# A minibinder against a Hoyosellaceae thioesterase superfamily protein

The target is a thioesterase superfamily protein from Hoyosellaceae.

Target sequence: MADTYKCQVEVRWGDSDMLGHVNNTKFIEYAQEARVRFIAENFGHAFTAGKAVVVRHLEADFERPLFTESGPVTVELEVLTIGTSSFTIRHRVFDNAGQRAGALTAVLVAFSTTSNSSRPLEPAEREGLEAYLVTEE

Starting binder: GNPPELLVALIPTKDPKKGEEIMEKLRSASPEEFKKIAEEAREELKKSDEEGGPKYLFEVIIPAN

All structures and effects on binding described here are computed predictions, not laboratory measurements.

## The second strand and the rim of the interface

If the binder is edited by changing Glu59 to Ile, it is predicted to bind the target less strongly. Glu59 sits on the binder's second strand, where its backbone pairs with target Val55 and its side chain makes a salt bridge to target Arg35 and a hydrogen bond to Gln32. Isoleucine can make neither side-chain interaction, which may be why the mutant cannot be placed reliably on the target. The starting binder remains the parent sequence, the best design so far and the one each mutant is compared with.

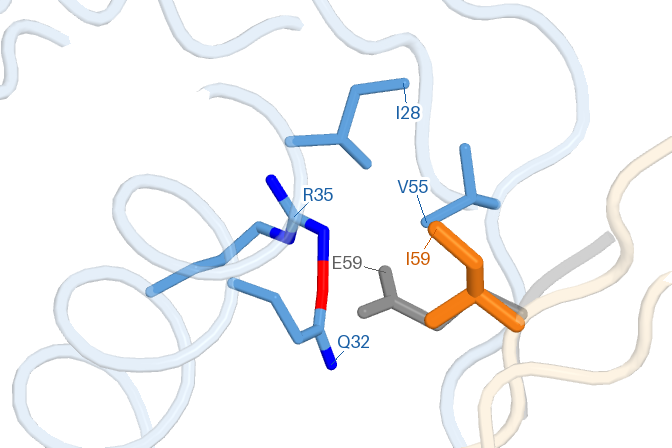
Binder Glu59 to Ile, with the old side chain in gray, the new one in orange, and target Ile28, Gln32, Arg35 and Val55 in blue. Dashes in these pictures mark polar contacts in a single prediction; some don't hold up in repeat predictions, and the text doesn't count them.

With Asn2 to Ile applied, predicted binding is roughly maintained. In the binder's N-terminal loop, Asn2 only grazes target His45, whereas isoleucine lies against Glu33 and Val36 on a target helix. Binder Gly1 and Pro3 also gain contacts with that helix, while Pro4 leaves target Gly44. The loop seems to trade one resting place for a comparable one, and the mutation is not kept.

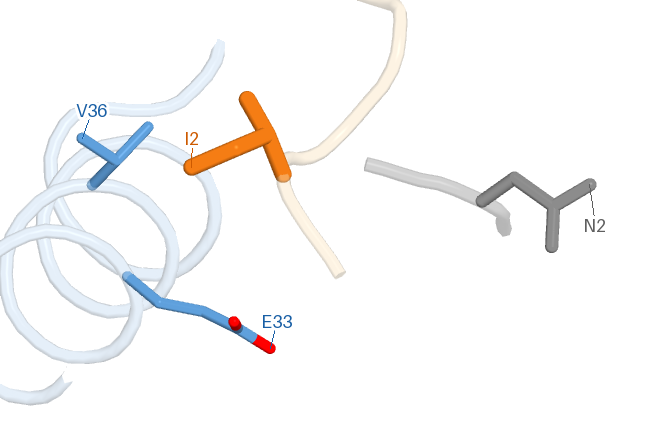
Binder Asn2 to Ile beside target Glu33 and Val36, with the old binder laid onto the new pose.

From what the model says, Asp49 to Glu with Lys55 to Gln likely has little effect on binding. On the binder's second helix, Glu49 still touches target Asn23 and hydrogen-bonds to Thr25, but it loses aspartate's bond to the Thr25 backbone and brings its charge near target Glu29. Binder loop residue 55 has no lasting contact in either form, and Ile61 picks up target Val36. Small gains and losses may cancel, and the parent sequence stands.

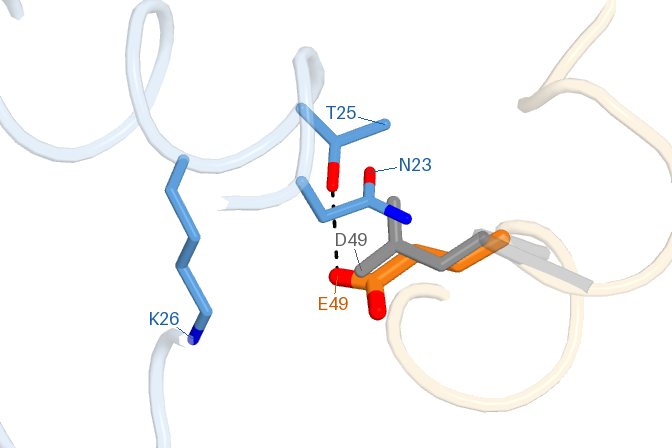
Binder Asp49 to Glu, with target Asn23, Thr25 and Lys26.

For Glu59 to Leu with Ile61 to Met, computed binding is lower. Both positions belong to the binder strand that pairs with the target, Glu59 with target Val55 and Ile61 with target Val53. The mutant has no dependable docked position, so its contacts cannot be read. Losing the carboxylate is a plausible cause, given the result with Ile59, but the methionine may contribute too. Neither mutation is kept.

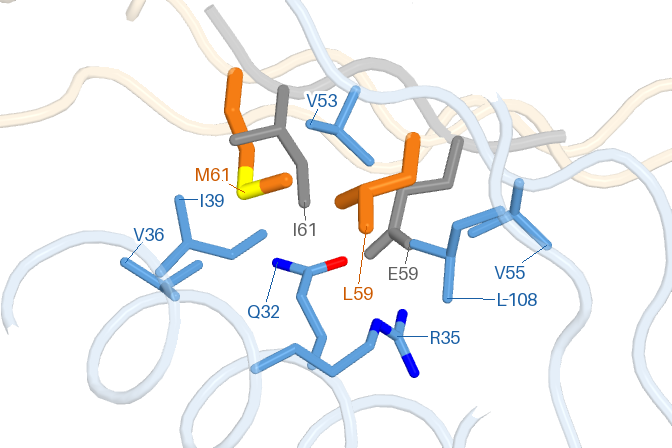
Binder Glu59 to Leu and Ile61 to Met, among target residues including Gln32, Arg35, Val36, Val53 and Val55.

## The first helix and the strands

If the binder is given Arg27 to Leu, it is expected to bind the target far better. Arg27, on the binder's first helix, lies against target Ala52, Val54 and Phe111, a nonpolar patch with nothing to balance its charge. Leucine keeps Val54 and Phe111 and adds target Thr113, probably covering the patch without the cost of pulling a charged group from water. The gain comes even though binder Glu24 loses its hydrogen bond to target Asn116. This mutant becomes the parent sequence.

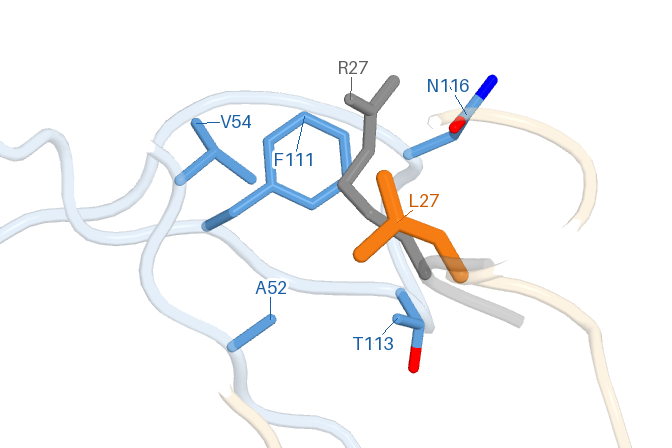
Binder Arg27 to Leu, with target Ala52, Val54, Phe111, Thr113 and Asn116.

If this new parent is edited by changing Glu20 to Ile, it is predicted to bind less strongly. Glu20, on the same binder helix, forms a salt bridge with target Arg56, while isoleucine finds no consistent partner. A hydrophobic side chain apparently has little to offer where the helix faces a positive charge, so Glu20 stays.

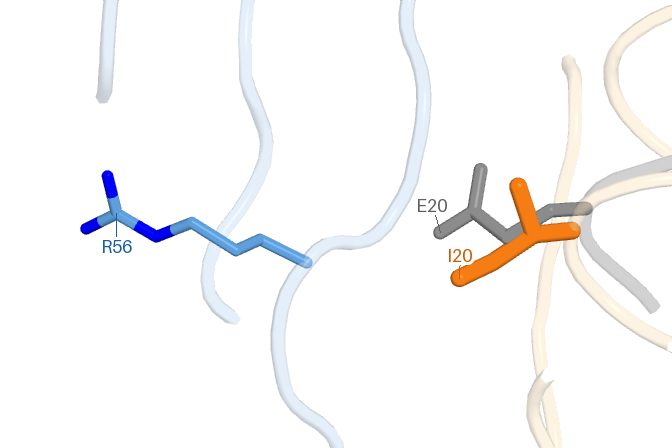
Binder Glu20 to Ile, with target Arg56.

With Glu59 to Trp applied, modelled binding is greatly reduced. The bulky indole cannot replace glutamate's salt bridge to target Arg35, and it may also crowd the strand pairing at target Val55. That remains an inference, because the mutant's placement is uncertain. The mutation is dropped.

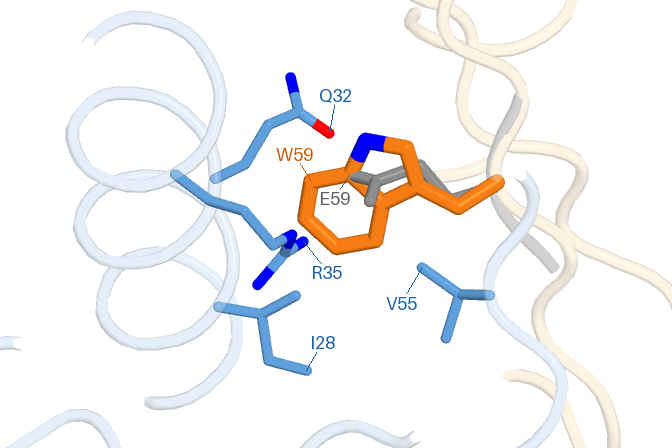
Binder Glu59 to Trp, with target Ile28, Gln32, Arg35 and Val55.

According to the model, Leu10 to Arg with Glu20 to Arg likely diminishes binding by a wide margin. On the binder's first strand, Arg10 touches target Gln32 as leucine does. Arg20, however, loses the salt bridge to target Arg56 and may be repelled by it. Binder Leu57 and Phe58 also come away from target Ile28 and Arg56, respectively. The damage cannot be divided between the two arginines, and both are discarded.

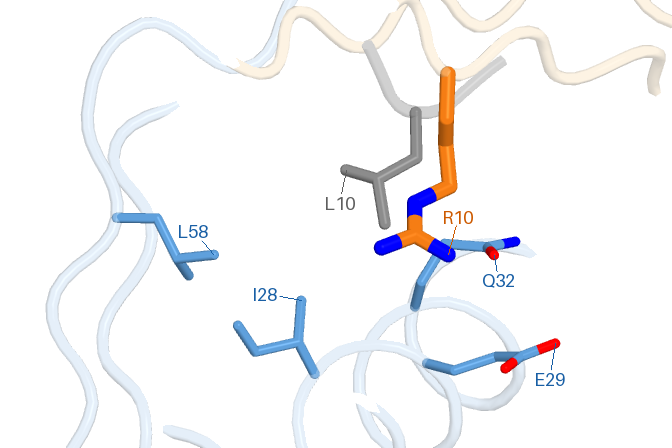
Binder Leu10 to Arg, with target Ile28, Glu29, Gln32 and Leu58.

For Glu59 to Lys, predicted binding is far lower. Lysine puts a positive charge where glutamate pairs with target Arg35, presumably turning attraction into repulsion. No trustworthy arrangement of the complex emerges, and the parent sequence is unchanged.

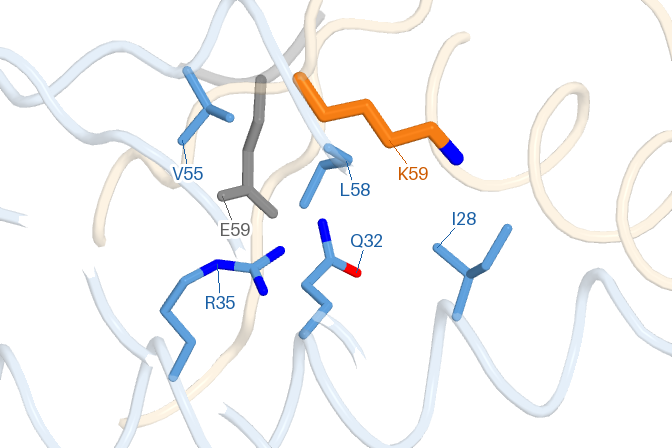
Binder Glu59 to Lys, laid onto the parent's pose, with target Ile28, Gln32, Arg35, Val55 and Leu58.

## The second helix and the chain ends

If the binder is given Leu45 to Arg and Asn65 to Gln, it is expected to bind worse. Leu45, on the binder's second helix, rests against target Thr25 and Glu29. Arginine exchanges that packing for a salt bridge to Glu29, and binder Asp49 loses touch with target Asn23. The binder's C-terminal residue 65 just brushes target Ala49 either way. The new salt bridge may be worth less than leucine's close fit, although the mutations are not tested apart. Neither is carried forward.

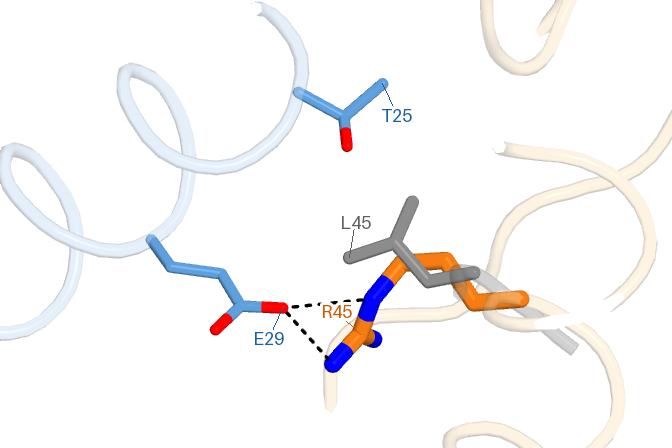
Binder Leu45 to Arg, with target Thr25 and Glu29.

If the binder is edited by changing Gly1 to Ser and Asp49 to Ala, it is predicted to bind more strongly. Binder residue 1 has no settled contact before or after. Ala49 still touches target Thr25, but gives up aspartate's hydrogen bond to it and the contact with target Asn23, so the contacts do not explain the gain. Alanine may favor the helix or be easier to bury than a charge, and a role for Ser1 cannot be excluded. Both mutations enter the parent sequence.

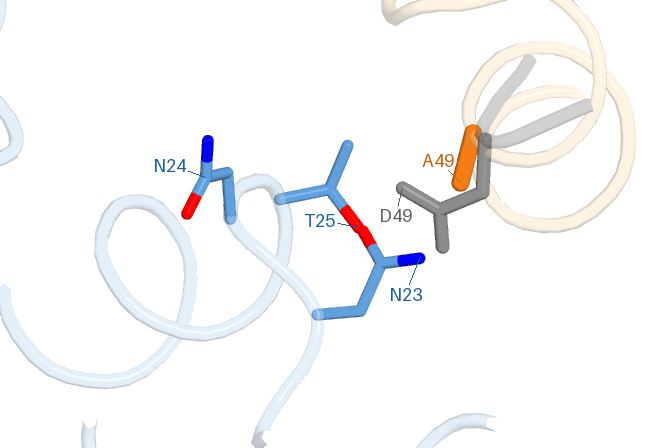
Binder Asp49 to Ala, with target Asn23, Asn24 and Thr25.

## Packing around the strands

With Met23 to Leu and Leu57 to Val applied, computed binding is enhanced. On the binder's first helix, Leu23 meets target Val54 and Arg56 just as methionine does. On the second strand, residue 57 switches from target Ile28 to Leu58, while binder Pro54 takes up Ile28 and Glu59 loses some packing against target Gln32. Valine suits a strand and leucine is less flexible than methionine, so either could help. The pair is carried forward.

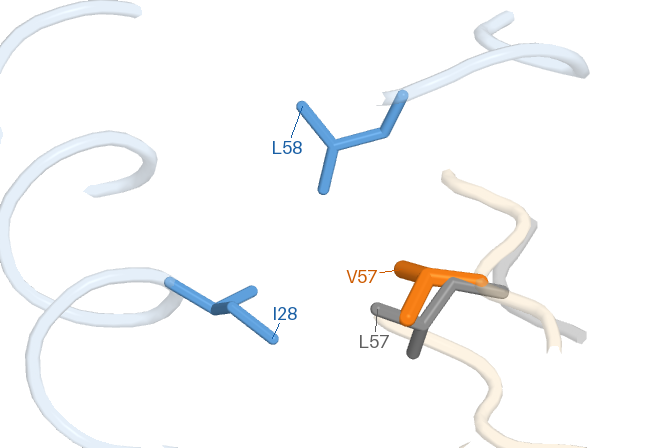
Binder Leu57 to Val, with target Ile28 and Leu58.

From what the model says, Glu59 to Lys in this updated parent likely diminishes binding severely. Glutamate still engages target Arg35 and Gln32 here, and with lysine the binder again has no well-defined position. The improvements elsewhere evidently cannot offset the reversed charge, and Glu59 is retained.

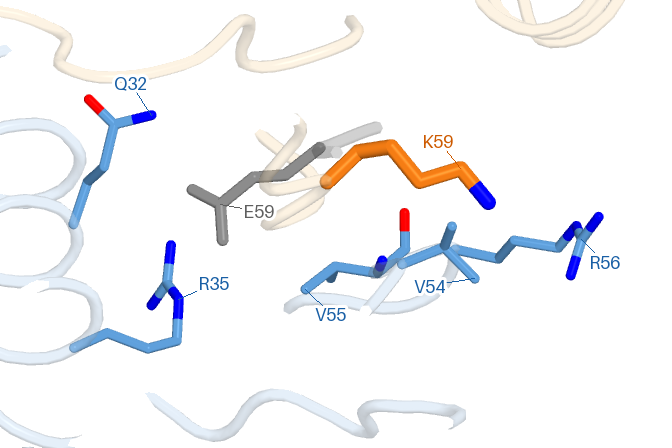
Binder Glu59 to Lys, laid onto the parent's pose, with target Gln32, Arg35, Val54, Val55 and Arg56.

For Val57 to Leu with Pro63 to Val, predicted binding is much lower. Binder Leu57 returns to target Ile28. Further along the strand, Val63 keeps proline's contacts with target Phe47 and Thr48, adds Ala49 and makes a backbone hydrogen bond to Lys51. Other contacts appear too, including a hydrogen bond from binder Ser1 to target His45, but binder Pro3 leaves target Glu41, and Pro4 leaves target Gly44 and His45.

This mixed exchange does not readily account for so large a drop. Losing proline's rigidity may matter, as may undoing Val57. The parent sequence stands.

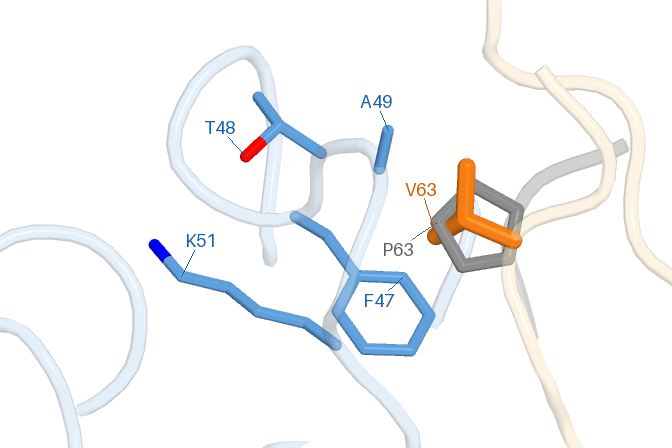
Binder Pro63 to Val, with target Phe47, Thr48, Ala49 and Lys51.

If the binder is given Val8 to Ser, it is expected to bind better. Val8, on the binder's first strand, sits against target Gln32 and Val36. Serine instead hydrogen-bonds to Gln32, which gives up its bond to binder Glu59. Binder Leu10 gains contact with target Glu29, binder Arg42 forms a salt bridge to that same residue, and binder Val57 reaches target Ile28, while Glu20 and Ala49 of the binder lose some packing. A small polar side chain may both satisfy Gln32 and let the target helix settle closer. Ser8 joins the parent sequence.

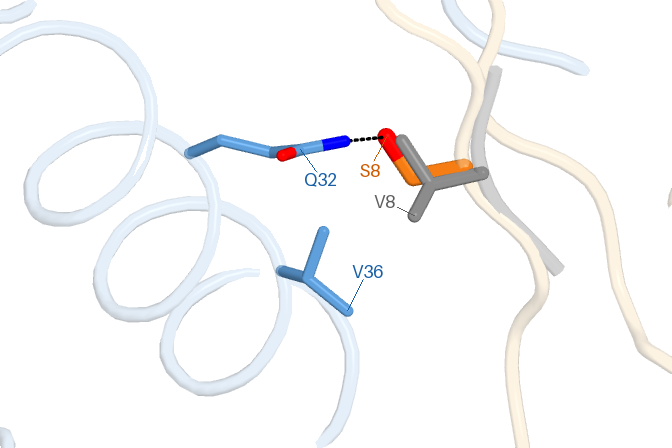
Binder Val8 to Ser, with target Gln32 and Val36.

If this parent is edited by changing Ile61 to Tyr, it is predicted to bind less strongly. Binder Ile61 meets the target through backbone pairing with Val53. Tyrosine keeps that pairing, lies against target Gln32, Arg35, Val36, Ile39 and Val53, and hydrogen-bonds to Arg35. Binder Glu20 and Ala49 regain their packing, but Leu10 loses target Glu29 and the Asn2 backbone loses its hydrogen bond to target His45. The added contacts would suggest a gain, so the cause is unclear, though fitting the ring in may strain its surroundings. Ile61 stays.

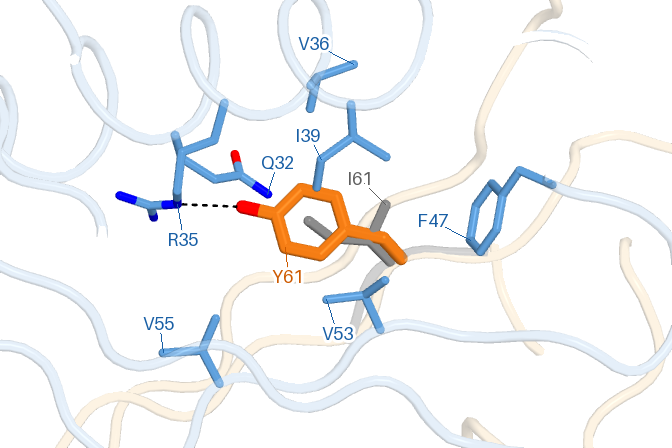
Binder Ile61 to Tyr, among target residues including Gln32, Arg35, Val36, Ile39 and Val53.

## The interface as a whole

The best design of the series carries Gly1 to Ser, Val8 to Ser, Met23 to Leu, Arg27 to Leu, Asp49 to Ala and Leu57 to Val. It is predicted to bind far better than the starting binder, and its interface is modelled with confidence.

Final binder: SNPPELLSALIPTKDPKKGEEILEKLLSASPEEFKKIAEEAREELKKSAEEGGPKYVFEVIIPAN

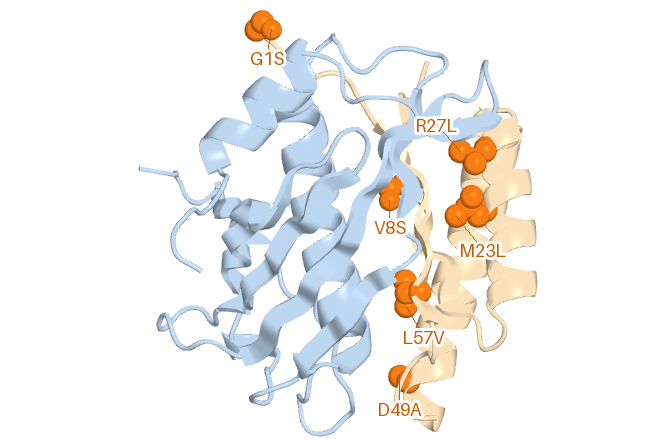
The whole final complex, with the target in pale blue, the binder in pale orange, and side chains that differ from the start as orange spheres.

The predictions favor a binder whose second strand pairs with target Val53 and Val55 through positions 61 and 59, with glutamate at 59 facing target Arg35. Every mutant that replaces this glutamate fares worse, especially those with tryptophan or lysine. Its salt bridge probably matters more than its hydrogen bond to target Gln32, which the final design does without.

On the binder's first helix, they favor leucine at 27 over target Val54 and Phe111, and glutamate at 20 opposite target Arg56. On the first strand, they prefer a small polar serine at 8 facing target Gln32. Binder Leu23, Ala49 and Val57 come from favorable double mutants, so their individual worth is less certain. The case for keeping binder Leu10, Leu45 and Pro63 likewise rests on paired mutations. Binder Leu6, never varied, covers target Val36, Ile39, Ala40 and Phe47.

The predictions argue against removing or reversing the acidic side chains that face the target's arginines, placing arginine over its nonpolar patch, or fitting a bulky tyrosine at binder position 61. Extra contacts alone do not ensure better predicted binding, and a smaller side chain suited to its neighbors can do more.